The target is profilin.

Target sequence: MSWDSYISSLTQSEWVDDAVILGATPGQESIWASAPGGWLSGVTAAEVKAILNTDRGKLFCNGVTLAGKRCTVVRDALFVDGQFTMDVKMKTSEKEPDPFSLTIGKSISALIIAKGVKDAHGGKVNPPVFDMALYLRKMNM

Starting nanobody, numbered sequentially along the chain: QVQLVESGGGLVQAGGSLRLSCAASGFTLSGAFAAWYRQAPGKEREWVAAILGPGSATKYADSVKGRFTISRDNAKNTVYLQMNSLKPEDTAVYYCYVVKGREYWGQGTQVTVSA

All structures and binding effects here are computed, and only experiments could confirm them.

Problem: The binder's G101, in CDR3, makes a backbone hydrogen bond to profilin's D131. If G101S is the only difference from the starting design, does binding stay the same?

Solution: No, it is predicted to decrease. The variant has no reliable modelled placement, so contacts cannot explain the loss. The starting design remains the template, the best design so far, on which each step builds.

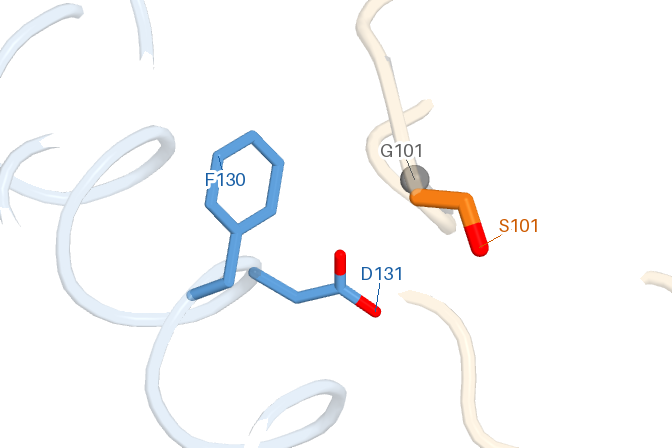
G101S is shown with the old residue in gray, the new one in orange, and profilin's F130 and D131 in blue. The close-ups each come from a single predicted structure, whose polar contacts are dashed; the text goes by what most predictions agree on, which may be fewer bonds.

Problem: The binder's F33, in CDR1, rests against profilin's D131, M132 and Y135. Does an F33Y variant bind better or worse than the template?

Solution: Worse; predicted binding drops, and F33 stays. The new contacts are uncertain, but tyrosine's added hydroxyl may be costly to bury against methionine and an aromatic ring.

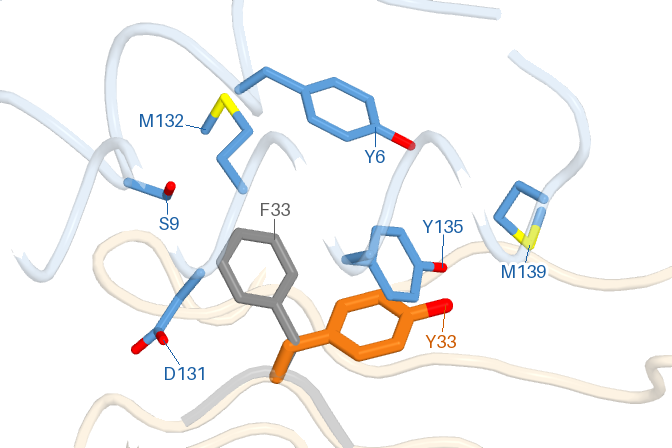
F33Y is overlaid on the template's pose near profilin's D131, M132 and Y135.

Problem: V99 in the binder's CDR3 lies against profilin's D131, L134 and Y135. With V99T, does the binder hold on more firmly?

Solution: No, less firmly by prediction, so V99 stays. No dependable structure emerges. Threonine has nearly valine's shape, which suggests that the trouble is a polar group beside the target's leucine and tyrosine.

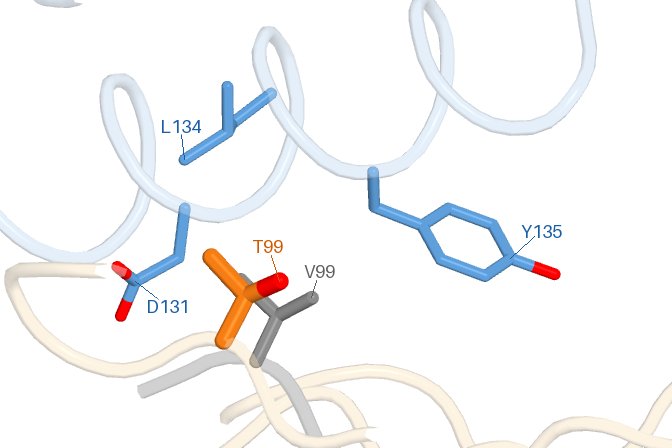
V99T appears with profilin's D131, L134 and Y135.

Problem: F33W enlarges the binder's ring facing profilin's D131, M132 and Y135, while A57P replaces a CDR2 residue that grazes profilin's S5. With only these differences, is binding unchanged?

Solution: No, computed binding decreases, and neither mutation is kept. Tryptophan adds bulk and proline restricts the backbone, but with two changes and an uncertain structure, neither can be singled out.

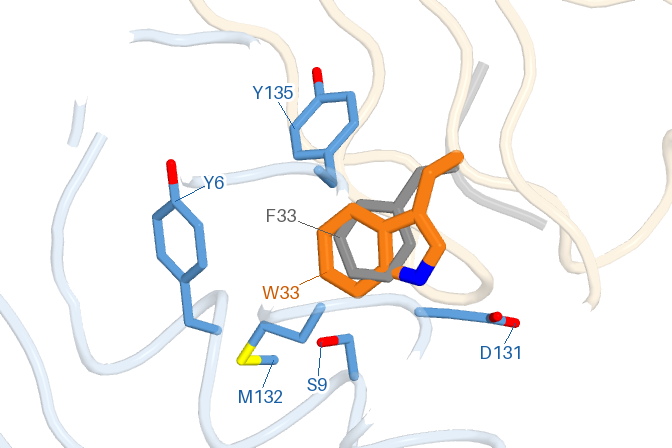
F33W is drawn among profilin's Y6, D131, M132 and Y135.

Problem: P54T changes a CDR2 proline lying against profilin's S9 and Q12, and G101W replaces the glycine bonded to profilin's D131. Is this variant a better or worse binder than the template?

Solution: Worse; modelled binding drops, and the template stands. Its contacts cannot be placed reliably. Since serine also scores poorly at 101, that position may need glycine's small size or flexibility, though P54T could contribute.

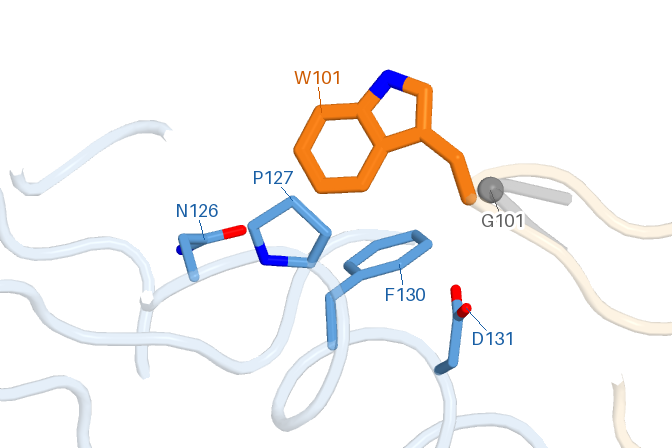
G101W is shown beside profilin's N126, P127, F130 and D131.

Problem: The binder's F33 and V99 both touch profilin's D131 and Y135, with the first also reaching M132 and the second L134. Do F33W and V99I together give a firmer hold?

Solution: Yes, the predicted hold is far firmer, and this becomes the template. Both positions keep their partners and W33 adds profilin's Y6, while the binder's P54 eases away from the target's Q12. The larger hydrophobic side chains probably fill the interface better, although this step cannot divide the credit.

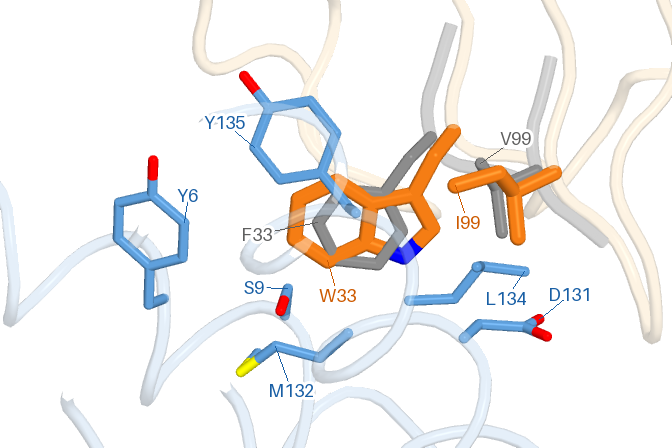
F33W and V99I appear with profilin's Y6, D131, M132, L134 and Y135.

Problem: The binder's W33 now spans profilin's Y6, D131, M132 and Y135. If W33Y is the sole change, does binding remain the same?

Solution: No, it is expected to fall sharply, so W33 stays. The variant's placement is unresolved, but tyrosine has now lost to both phenylalanine and tryptophan, suggesting that its hydroxyl suits this patch poorly.

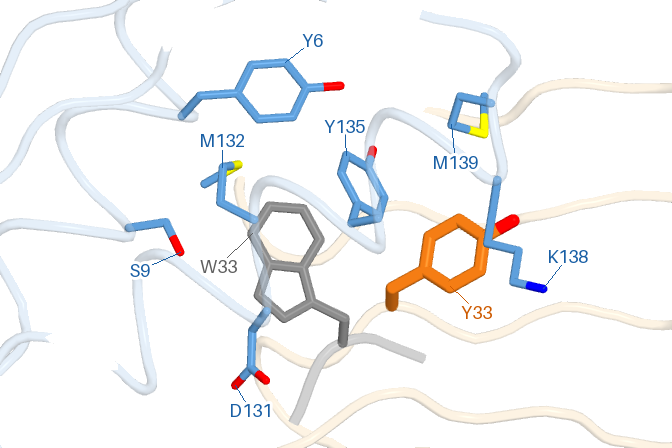
W33Y is drawn with profilin's Y6, D131, M132 and Y135.

Problem: The binder's P54 now only brushes profilin's S9 and Q12. Does P54G bind better or worse than the template?

Solution: Better; predicted binding improves, and G54 is carried forward. Glycine touches the same residues just as lightly. Elsewhere, the binder's K59 gains contact with profilin's Y6, and its L52 loses contact with profilin's Y135. Removing proline's rigid ring may let CDR2 settle differently.

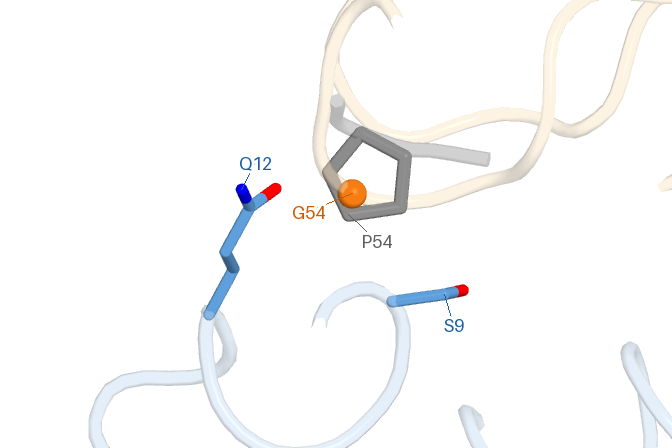
P54G is shown near profilin's S9 and Q12.

Problem: G54D puts a carboxylate where the binder's glycine skims profilin's S9 and Q12. Does it grip more firmly?

Solution: No, far less firmly in the prediction, and G54 stays. There is no trustworthy structure to inspect. Aspartate may crowd the loop, or shed water without finding a compensating partner.

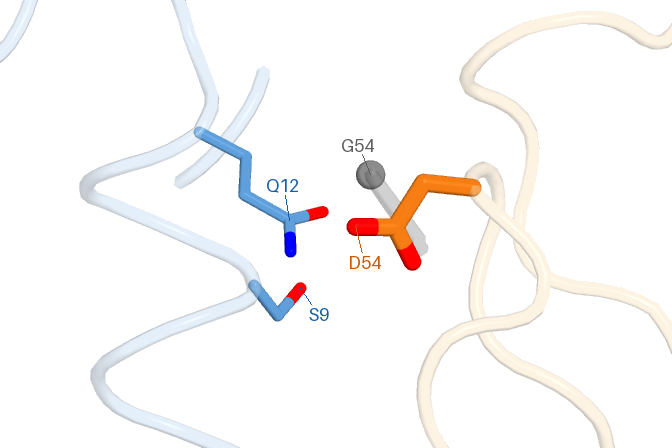
G54D is overlaid on the template's pose beside profilin's S9 and Q12.

Problem: The binder's G54 lightly touches profilin's S9 and Q12, and K100 in CDR3 grazes profilin's D131. If G54N and K100N are the only differences, is binding the same?

Solution: No, computed binding decreases greatly, and both are dropped. The contacts are too uncertain to say why. A side chain at 54 may again be unwelcome, but losing lysine's positive charge near the target's aspartate could also matter.

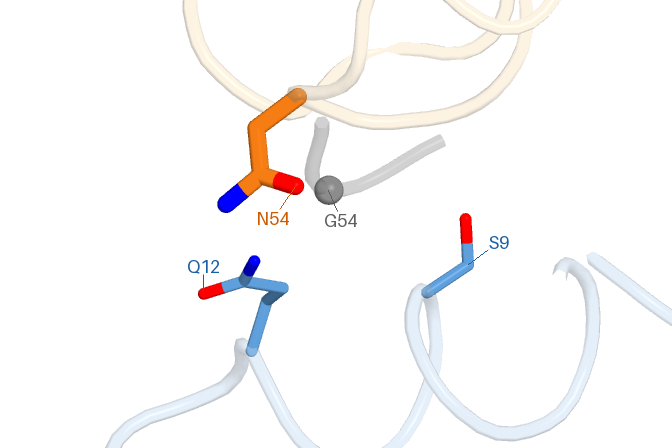
G54N appears with profilin's S9 and Q12.

Problem: G54R places a long, positively charged side chain where the binder's glycine just reaches profilin's S9 and Q12. Is binding better or worse?

Solution: Much worse; predicted binding drops steeply, and G54 stays. Arginine does lie against profilin's Q12, so an added contact need not help. With both charges disfavored and glycine ahead of proline, the position probably needs smallness or backbone freedom.

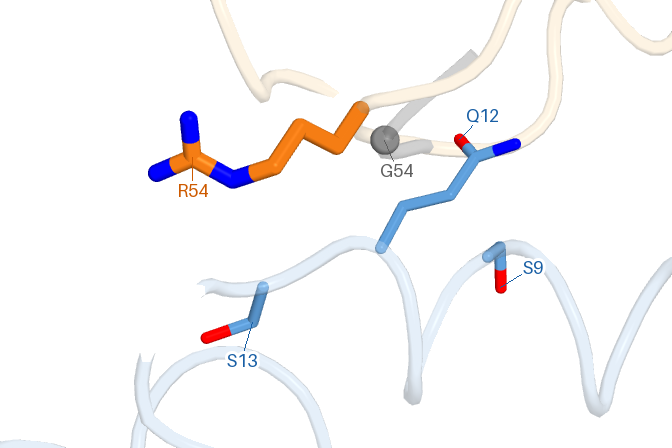
G54R is drawn beside profilin's S9, Q12 and S13.

Problem: G55 in the binder's CDR2 forms a backbone hydrogen bond with profilin's Q12. Does G55N make the hold firmer?

Solution: Yes, the modelled hold is firmer, and N55 joins the template. Yet the hydrogen bond disappears, and asparagine only brushes the target's Q12. The contacts do not explain this gain.

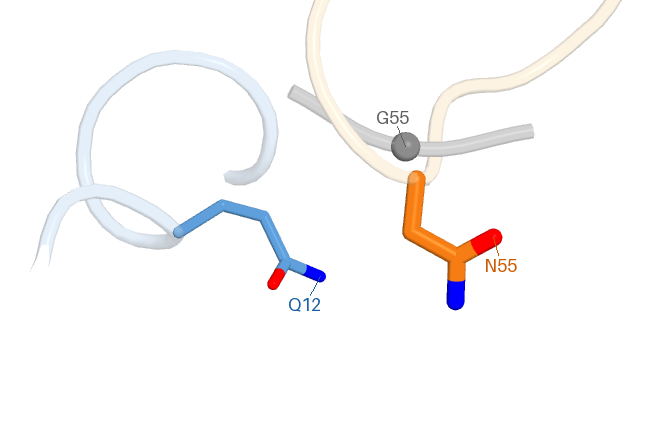
G55N is shown with profilin's Q12.

Problem: I99V shortens the binder's side chain against profilin's D131, L134 and Y135, and G101K replaces the glycine bonded to that same D131. With just these mutations, does binding stay level?

Solution: No, it is predicted to decrease greatly, and the template is unchanged. No reliable placement is found. Valine may leave a gap, and every variant replacing G101 has lost ground, but the two effects cannot be separated.

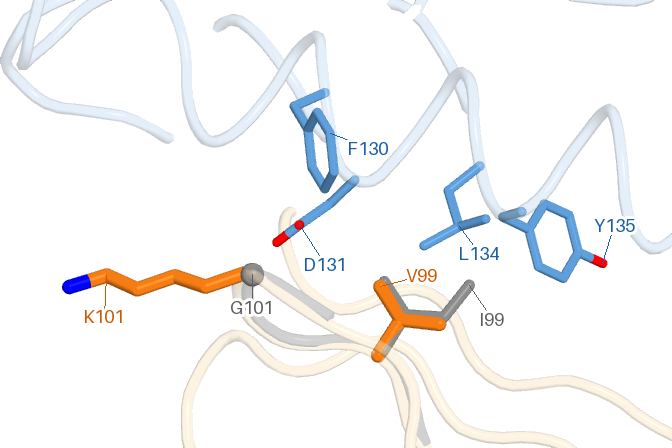
I99V and G101K are overlaid on the template's pose near profilin's F130, D131, L134 and Y135.

Problem: In CDR2, N55 grazes profilin's Q12, while K59 hydrogen-bonds to profilin's S5 and rests on its Y6. Does a variant with N55M and K59S bind better or worse?

Solution: Far worse; expected binding drops, and neither is kept. M55 lies along profilin's S8, S9 and Q12, and the binder's S59 and L52 meet profilin's M1. Losing lysine's contacts with the target's S5 and Y6 plausibly outweighs this new packing, though neither mutation is tested alone.

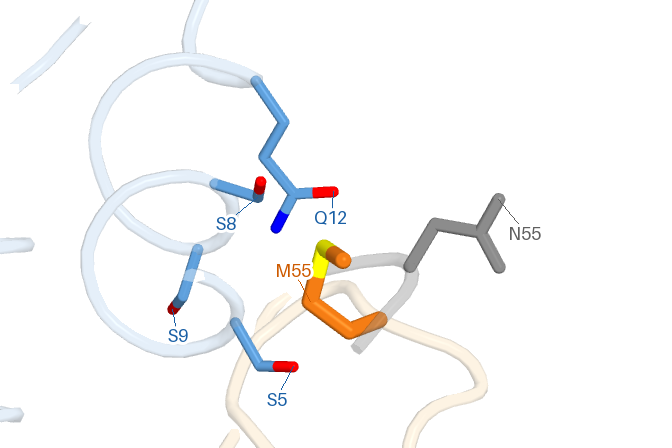
N55M appears with profilin's S5, S8, S9 and Q12.

Problem: N55L replaces the binder's asparagine at the edge of profilin's Q12, and Y97H changes a CDR3 ring resting on profilin's K138. Does the binder hold on more firmly?

Solution: Yes, more firmly by prediction, and both are kept. L55 covers profilin's S8, S9 and Q12, and the binder's G53 gains a backbone hydrogen bond to that S9. The target's K138 still meets H97, and gains packing from the binder's E103 while losing it from framework W105. Leucine may help seat CDR2 on the helix, but methionine reaches the same residues in a losing variant, and histidine's share is unknown.

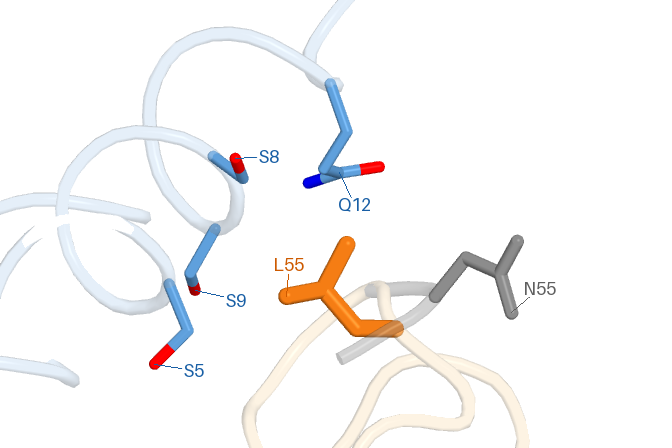
N55L is drawn beside profilin's S5, S8, S9 and Q12.

The best design overall carries F33W, P54G, G55L, Y97H and V99I, and is predicted to bind far better than the starting nanobody.

Final sequence: QVQLVESGGGLVQAGGSLRLSCAASGFTLSGAWAAWYRQAPGKEREWVAAILGGLSATKYADSVKGRFTISRDNAKNTVYLQMNSLKPEDTAVYYCHVIKGREYWGQGTQVTVSA

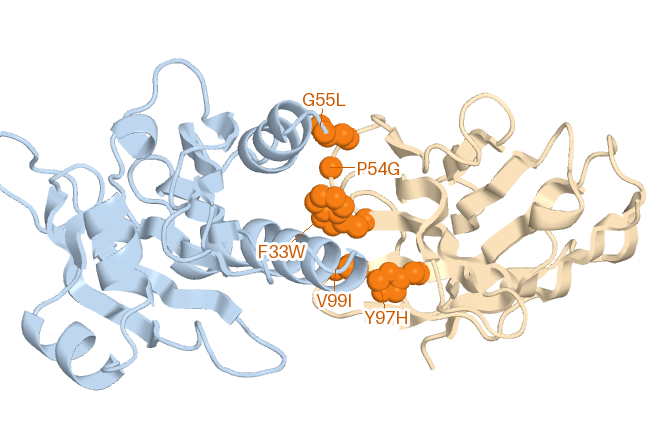
The whole final complex shows profilin in pale blue and the binder in pale orange, with side chains that differ from the start as orange spheres.

Against profilin's helix bearing D131 to M139, the predictions favor large hydrophobic side chains, namely tryptophan at binder position 33 together with isoleucine at 99. Around them, the binder's A50 meets the target's Y135, and framework W47 meets its M139. Glycine at 101 supplies a backbone hydrogen bond to profilin's D131, while profilin's K138 takes a ring at 97 and a salt bridge from E103.

Near profilin's N-terminus, the predictions favor a CDR2 with glycines at 53 and 54, leucine at 55 (tested only alongside H97), and lysine at 59, which hydrogen-bonds to the target's S5 and the backbone of its S2. They disfavor tyrosine at binder position 33, threonine at 99, charged side chains at 54 and replacement of G101, and possibly also shortening K59.